The target is the endoribonuclease YbeY from Alphaproteobacteria.

Target sequence: MIDIEVEDPAWTAALPDAEALVRAAAKAALASEGAGGEGVTLLLADDAAVRELNARFRGKDSATNVLSFPAPPNPERHLGDVALACGVCAREAAEQGKPLAHHLQHLVVHGVLHLLGYDHMREDEAEAMEGLERDILAGLGVPDPYAVSEGEHD

Starting minibinder sequence: SEEYEKQVYELLEELKKYIAEADDEEIKAEFEEVYNEVLSRYENNEEVQLPLYFAKLMKVLRKWRAQ

This is the structural model for those sequences.
């Protein structure tokens, strides 16, 4: 079950089809890993909410674009939650010269892969994760987010 | 897990505290709505999405603090 909660209406104001974009990206990421039966929650939030979540659950007081919160094993097969900060994501998309829709789908795929156990702390892990992101996003018609730019996402 | 169960308990206790403290009827009702959703999911053995409900709690708290 892909559950999408729009906590900040600025998301749909900027992207009327944001919910459909998020669902397609989450579904593609889950399907690529054979996890189509698993559940995830996508929280489309504002910057303040993501900062508060970062502080409460990560012990950090900093702005960030996306957070992944793995759930413990459970009977519902819920993998966890991904929260996205509207203002941070919009500024990043503008700075990188890309549509917000493409940046959103990239960050959703990135966040879901984290819930599936992927990491980018080591160079070989980062290359594997970026390669998978690239392949999933290509299936969604999203250009390679790593082609000529540096992006740090987590 | 033990950490998950602890965090659900803490969230419910925080909500109960704010419900008791709030004098504004609208604010109290908003906290009660969050509390009842969390409690219902927990009692029905449904996953409580802790980030979601914490974000909902904080939204009500910010509204209350702005009064």
């Amino acid at each position: 079950m892909i559950d999408i909660e729009v906590e900040d209406p600025a998301w749909t104001a900027a992207l009327p089809d944001a919910e459909a974009l998020v669902r397609a990206a989450a579904k593609a990421a889950l399907a690529s890993e054979g996890a189509g039966g698993e559940g995830v929650t996508l929280l489309l939030a504002d910057d303040a909410a993501v900062r508060e979540l970062n502080a409460r659950f990560r012990g950090k007081d900093s702005a960030t674009n996306v957070l992944s919160f793995p759930a413990p094993p459970n009977p519902e097969r819920h993998l966890g939650d991904v929260a996205l900060a509207c203002g941070v994501c919009a500024r990043e998309a503008a700075e990188q010269g890309k549509p917000l829709a493409h940046h959103l789908q990239h960050l959703v795929v990135h966040g879901v892969l984290h819930l599936l156990g992927y990491d980018h702390m080591r160079e070989d892990e980062a290359e594997a994760m970026e390669g998978l992101e690239r392949d999933i996003l290509a299936g969604l018609g999203v250009p390679d987010p790593y082609a000529v730019s540096e992006g740090e996402h987590d | 897990s033990e950490e998950y169960e602890k965090q659900v308990y803490e969230l419910l206790e925080e909500l109960k505290k704010y419900i008791a403290e709030a004098d504004d009827e609208e604010i109290k009702a908003e906290f009660e709505e969050v509390y009842n959703e969390v409690l219902s999911r927990y009692e029905n053995n449904e996953e409580v999405q802790l980030p979601l409900y914490f974000a909902k709690l904080m939204k009500v708290l910010r509204k209350w603090r702005a009064q």

All structures and binding effects described here are predicted by computation rather than measured in a laboratory.

## Candidate 1: E14D and K59T

E14D with K59T yields a binder predicted to grip the target about as firmly as the starting design. In binder helix 1, the shorter D14 loses the salt bridge to target R56. In helix 3, T59 hydrogen-bonds to target E7, which K59 only grazes, while binder R62 loses its bridge to target E52. Gains and losses may offset each other. The starting design remains the template, the design on which substitutions are made.

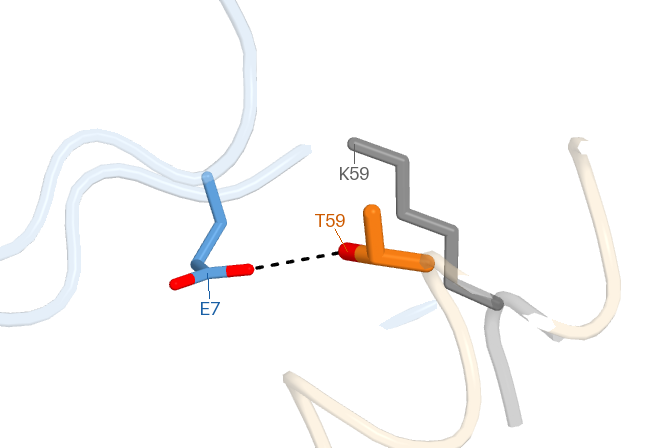
K59T beside target E7, with the old side chain in gray, the new one in orange and the target in blue. Each close-up shows one of several predicted models, with close polar atoms joined by dashes; the discussion ignores those that don't recur across predictions.

## Candidate 2: Q49Y and F54N

With Q49Y and F54N, the binder's predicted hold loosens sharply. In the template, loop residue Q49 hydrogen-bonds to target T41, and binder F54 lies against target E52, L53, R56 and F57. The variant cannot be placed reliably. A small, polar asparagine probably covers that helical patch poorly, but either substitution could be responsible.

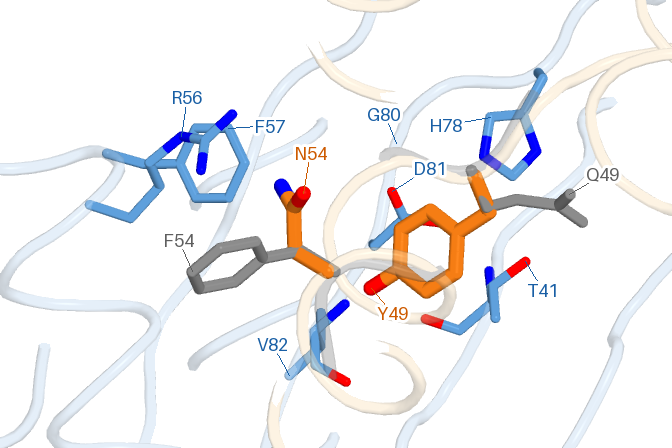
F54N and Q49Y laid onto the earlier design's pose, near target T41, R56, F57, H78 and D81.

## Candidate 3: R41V

Against the template, the R41V variant's computed binding is judged worse. R41, in binder helix 2, only brushes target E76, and the variant's position is uncertain, so the contacts explain little. Valine may give up a long-range charge attraction or suit the helix less well.

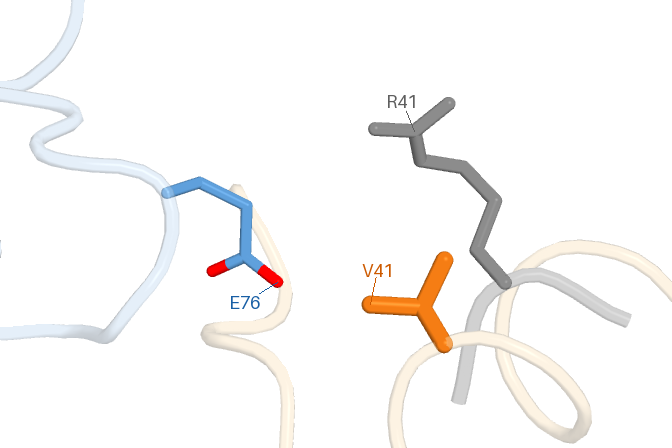
R41V beside target E76.

## Candidate 4: Q49R

Given Q49R, the binder is expected to bind the target better. The arginine retains the loop's hydrogen bond to target T41, adds another to H78 and forms salt bridges with D3 and E76. A long, positive side chain appears to suit this acidic part of the target. Binder E47 also settles against target A71 and N74. Q49R joins the template.

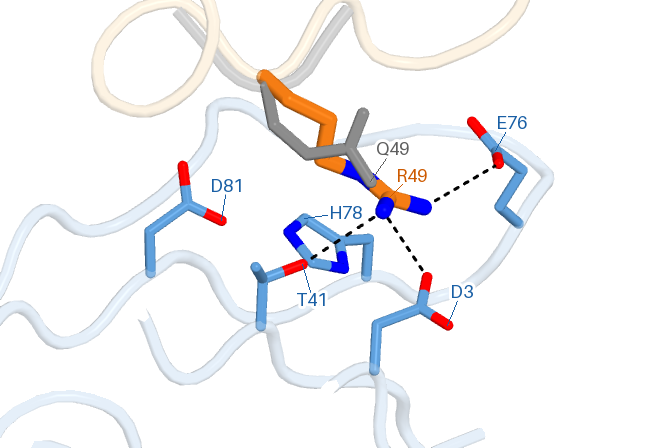
Q49R among target D3, T41, E76, H78 and D81.

## Candidate 5: K59E

K59E yields a binder predicted to grip less firmly than the template. Binder K59 now hydrogen-bonds to the backbone of target E7, and glutamate replaces that bond with neighboring negative charges. Repulsion is a plausible cause, given that neutral threonine is tolerated in candidate 1. K59 stays.

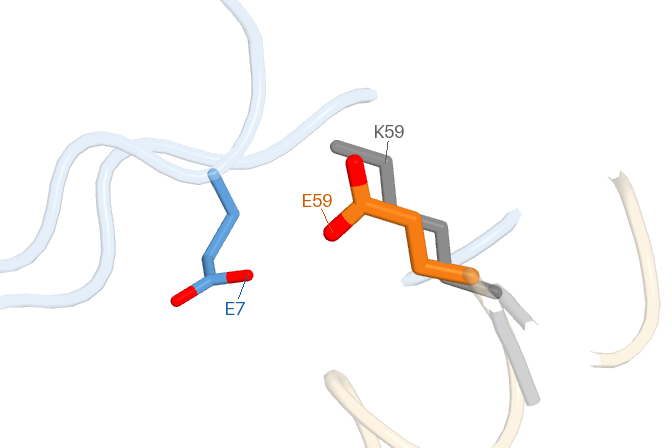
K59E beside target E7.

## Candidate 6: E33K and P51H

With E33K and P51H, the modelled hold on the target tightens. Early in binder helix 3, P51 rests on target F69 and D81, whereas H51 reaches L53 and F57 as well as F69. Its aromatic ring may cover this hydrophobic surface more fully. Binder position 33, in helix 2, has no lasting contact either way, although its charge reversal could contribute. Both substitutions enter the template.

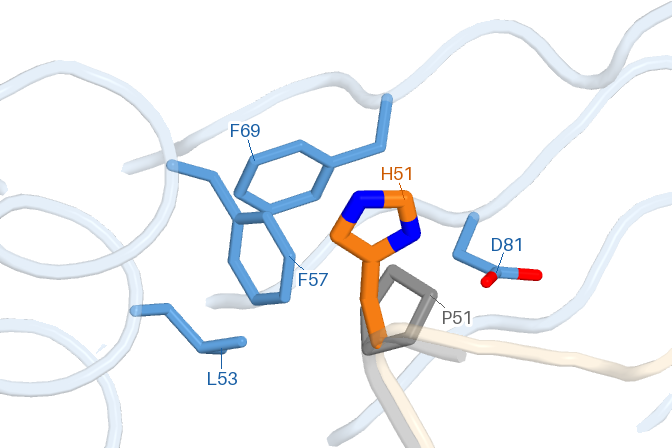
P51H with target L53, F57, F69 and D81.

## Candidate 7: E10D and K56H

The variant carrying E10D and K56H is judged far worse than the template in predicted binding. K56, in binder helix 3, has a salt bridge to target E5 that the shorter, mostly neutral histidine loses. In helix 1, E10D removes a marginal contact with target R56. Binder Y4 also leaves target P72, and binder E47 leaves A71 and N74. The missing bridge is a likely factor, but neither substitution is tested alone.

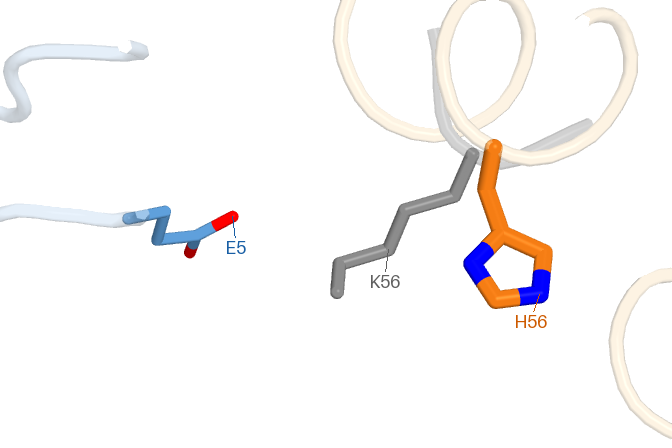
K56H beside target E5.

## Candidate 8: E14M and F54Y

If the binder is given E14M and F54Y, it is expected to bind far worse. Methionine cannot keep the salt bridge to target R56, which pairs with binder E10 instead. Y54 still meets target L53, R56 and F57 but loses E52, and binder H51 slips off target L53. The lost charge, the added hydroxyl or both may be responsible.

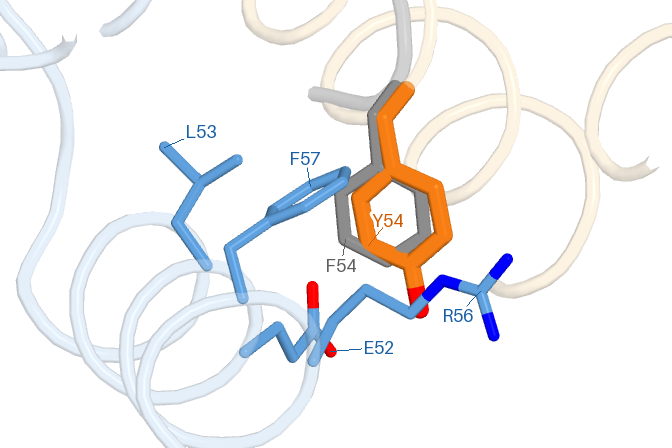
F54Y with target E52, L53, R56 and F57.

## Candidate 9: E14R

E14R yields a binder with a far weaker predicted grip than the template. It puts a positive charge where E14 pairs with target R56, and no dependable binding arrangement emerges. Repulsion is the likely reason. Since aspartate is tolerated without the bridge in candidate 1, negative charge here may matter more than the bridge itself.

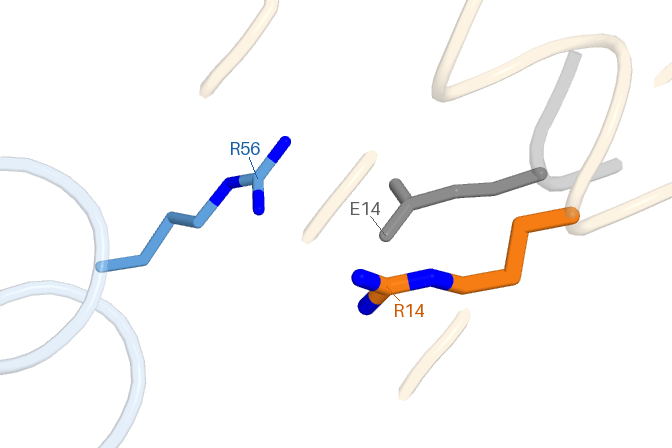
E14R beside target R56.

## Candidate 10: K17Q

With K17Q, the predicted hold is essentially unchanged. Neither side chain at this position in binder helix 1 stays in touch with the target, which probably explains the indifference. The template keeps K17.

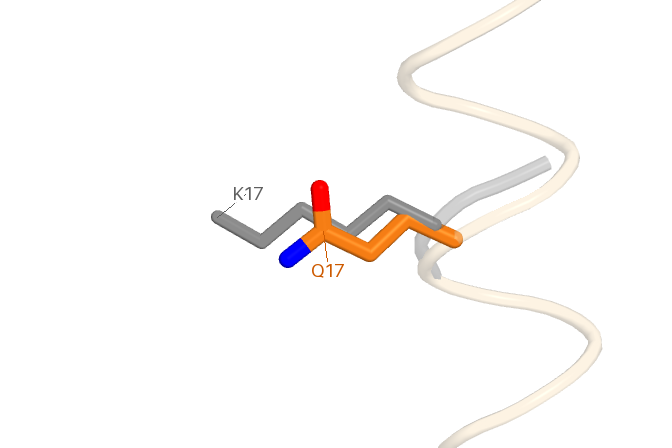
K17Q, with no target residue near enough to draw.

## Candidate 11: R62Y

Compared with the template, the R62Y variant's computed binding is far worse. R62, in binder helix 3, forms salt bridges with target E7, D46 and E52. Tyrosine offers this acidic cluster no positive charge, which may be why the variant cannot be positioned with confidence.

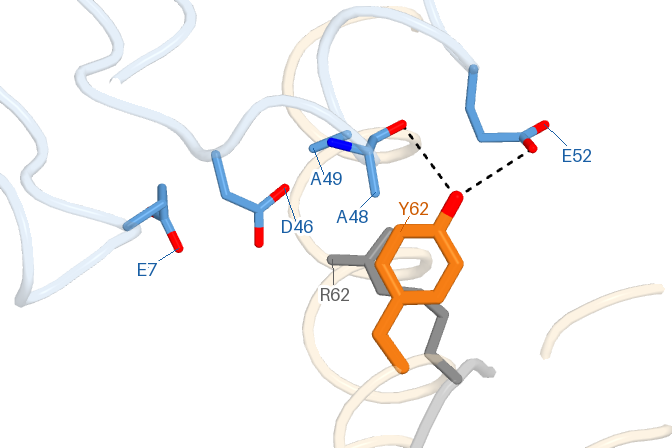
R62Y with target E7, D46, A48, A49 and E52.

## Candidate 12: L52H

Given L52H, the binder is expected to bind much as the template does. In binder helix 3, H52 keeps leucine's contact with target E5, touches L43 and gains a backbone hydrogen bond with D81. Neighboring binder H51 loses target L53, however, perhaps cancelling the gain. L52 stays.

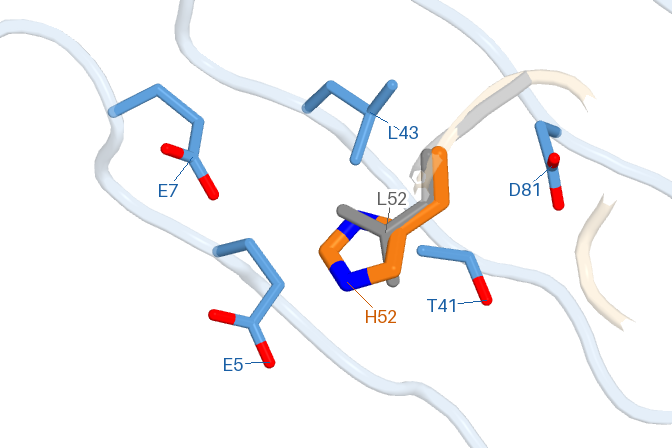
L52H with target E5, E7, T41, L43 and D81.

## Candidate 13: E46A and R62V

E46A with R62V yields a binder predicted to grip far less firmly. Binder loop residue E46 only skims target E76, whereas valine cannot replace the bridges from binder R62 to target E7, D46 and E52. The variant's placement is unreliable. Candidate 11 points to the missing arginine, though E46A may share the cost.

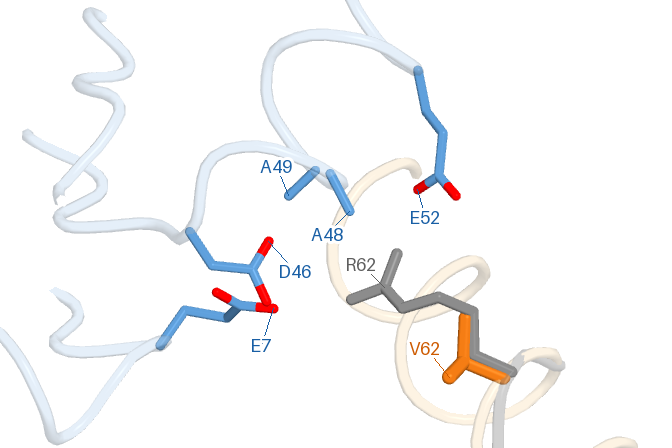
R62V laid onto the earlier design's pose, near target E7, D46, A48, A49 and E52.

## Candidate 14: F54D

With F54D, the modelled hold loosens greatly, leaving no well-defined complex. Aspartate removes the ring lying across target E52, L53, R56 and F57, and would bring negative charge close to E52. Together with candidates 2 and 8, this suggests that the patch prefers a large, nonpolar side chain.

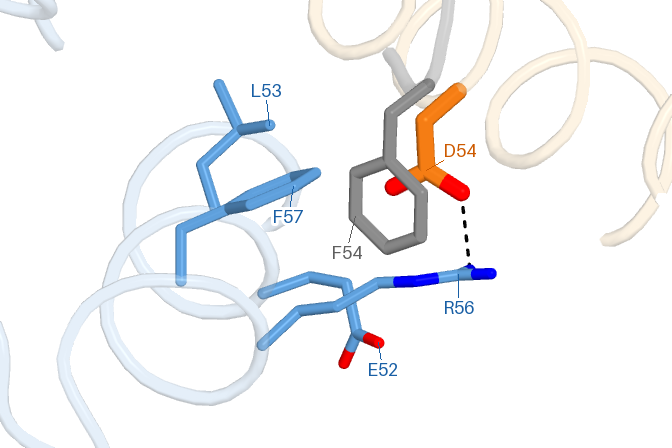
F54D with target E52, L53, R56 and F57.

## Candidate 15: L57F

Set against the template, the L57F variant is judged better in predicted binding. This position in binder helix 3 makes no persistent target contact as either residue, but binder Q7 gains a hydrogen bond to target R56. The effect may be indirect, with the larger ring adjusting how the binder's helices fit together. L57F joins the template.

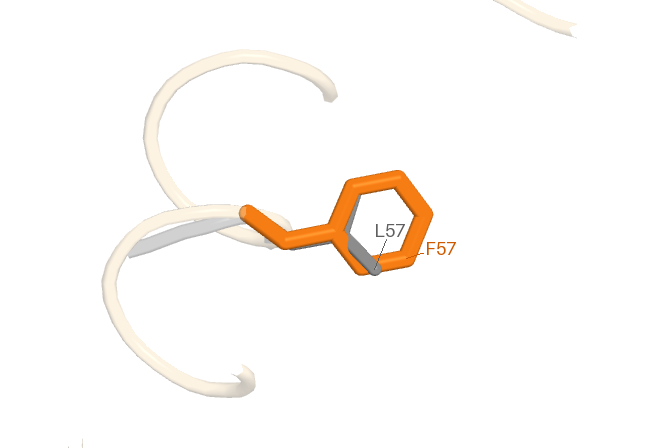
Binder L57F, with no target residue near enough to draw.

## Candidate 16: V34I and E47H

If the binder is given V34I and E47H, it is expected to bind worse. Position 34, in binder helix 2, has no regular target contact before or after. In the loop, H47 keeps the contacts with target A71, N74 and H78 and the backbone hydrogen bond to E76, while removing a like-charge pairing with D81. These contacts do not explain the decline, and neither substitution is kept.

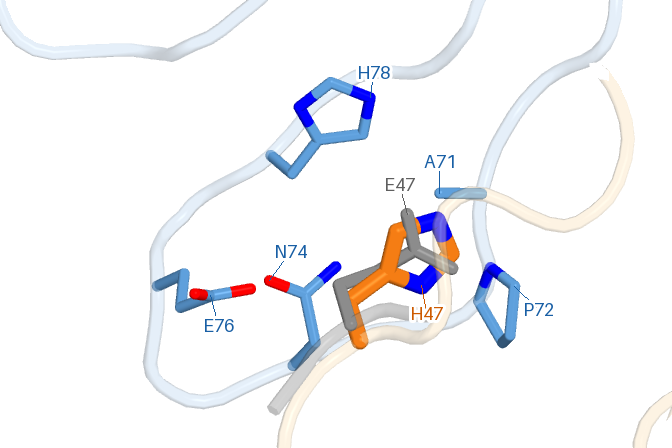
E47H with target A71, P72, N74, E76 and H78.

## The resulting design

The best design is candidate 15, which carries E33K, Q49R, P51H and L57F. It is predicted to bind far better than the starting design, and its interface is modelled with confidence.

Final sequence: SEEYEKQVYELLEELKKYIAEADDEEIKAEFEKVYNEVLSRYENNEEVRLHLYFAKFMKVLRKWRAQ

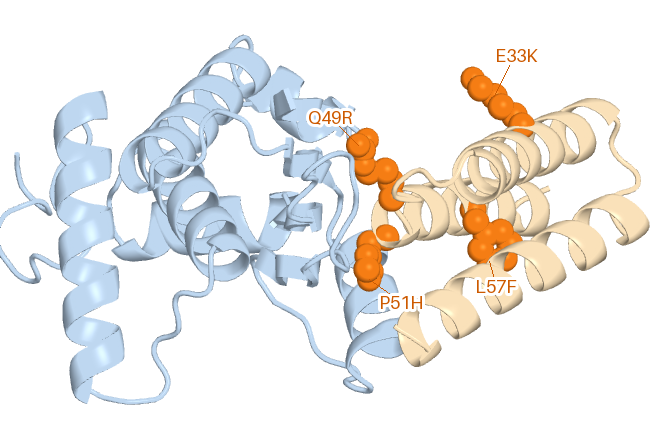
The whole final complex, with the target in pale blue, the binder in pale orange and side chains that differ from the start as orange spheres.

## What YbeY wants from a binder

The predictions favor a binder whose helix 3 covers the hydrophobic surface of target L53, F57 and F69. Binder F54 and H51 supply rings there, with L50 alongside, though the evidence for H51 is shared with E33K. Phenylalanine at binder position 57 appears to help indirectly.

Around this patch, the predictions favor complementary charges: binder R62 toward target D46 and E52, binder K56 toward target E5, and an acid at binder position 14 toward target R56. Arginine is also favored at binder position 49, near target D3 and E76, although only its contact with H78 persists in the final model.

The models argue against a small polar or acidic residue at binder position 54, a positive charge at 14, a negative charge at 59, valine at 41 and the loss of R62. Tyrosine at 54 and histidine at 47 or 56 also warrant caution, but each is seen only alongside another substitution.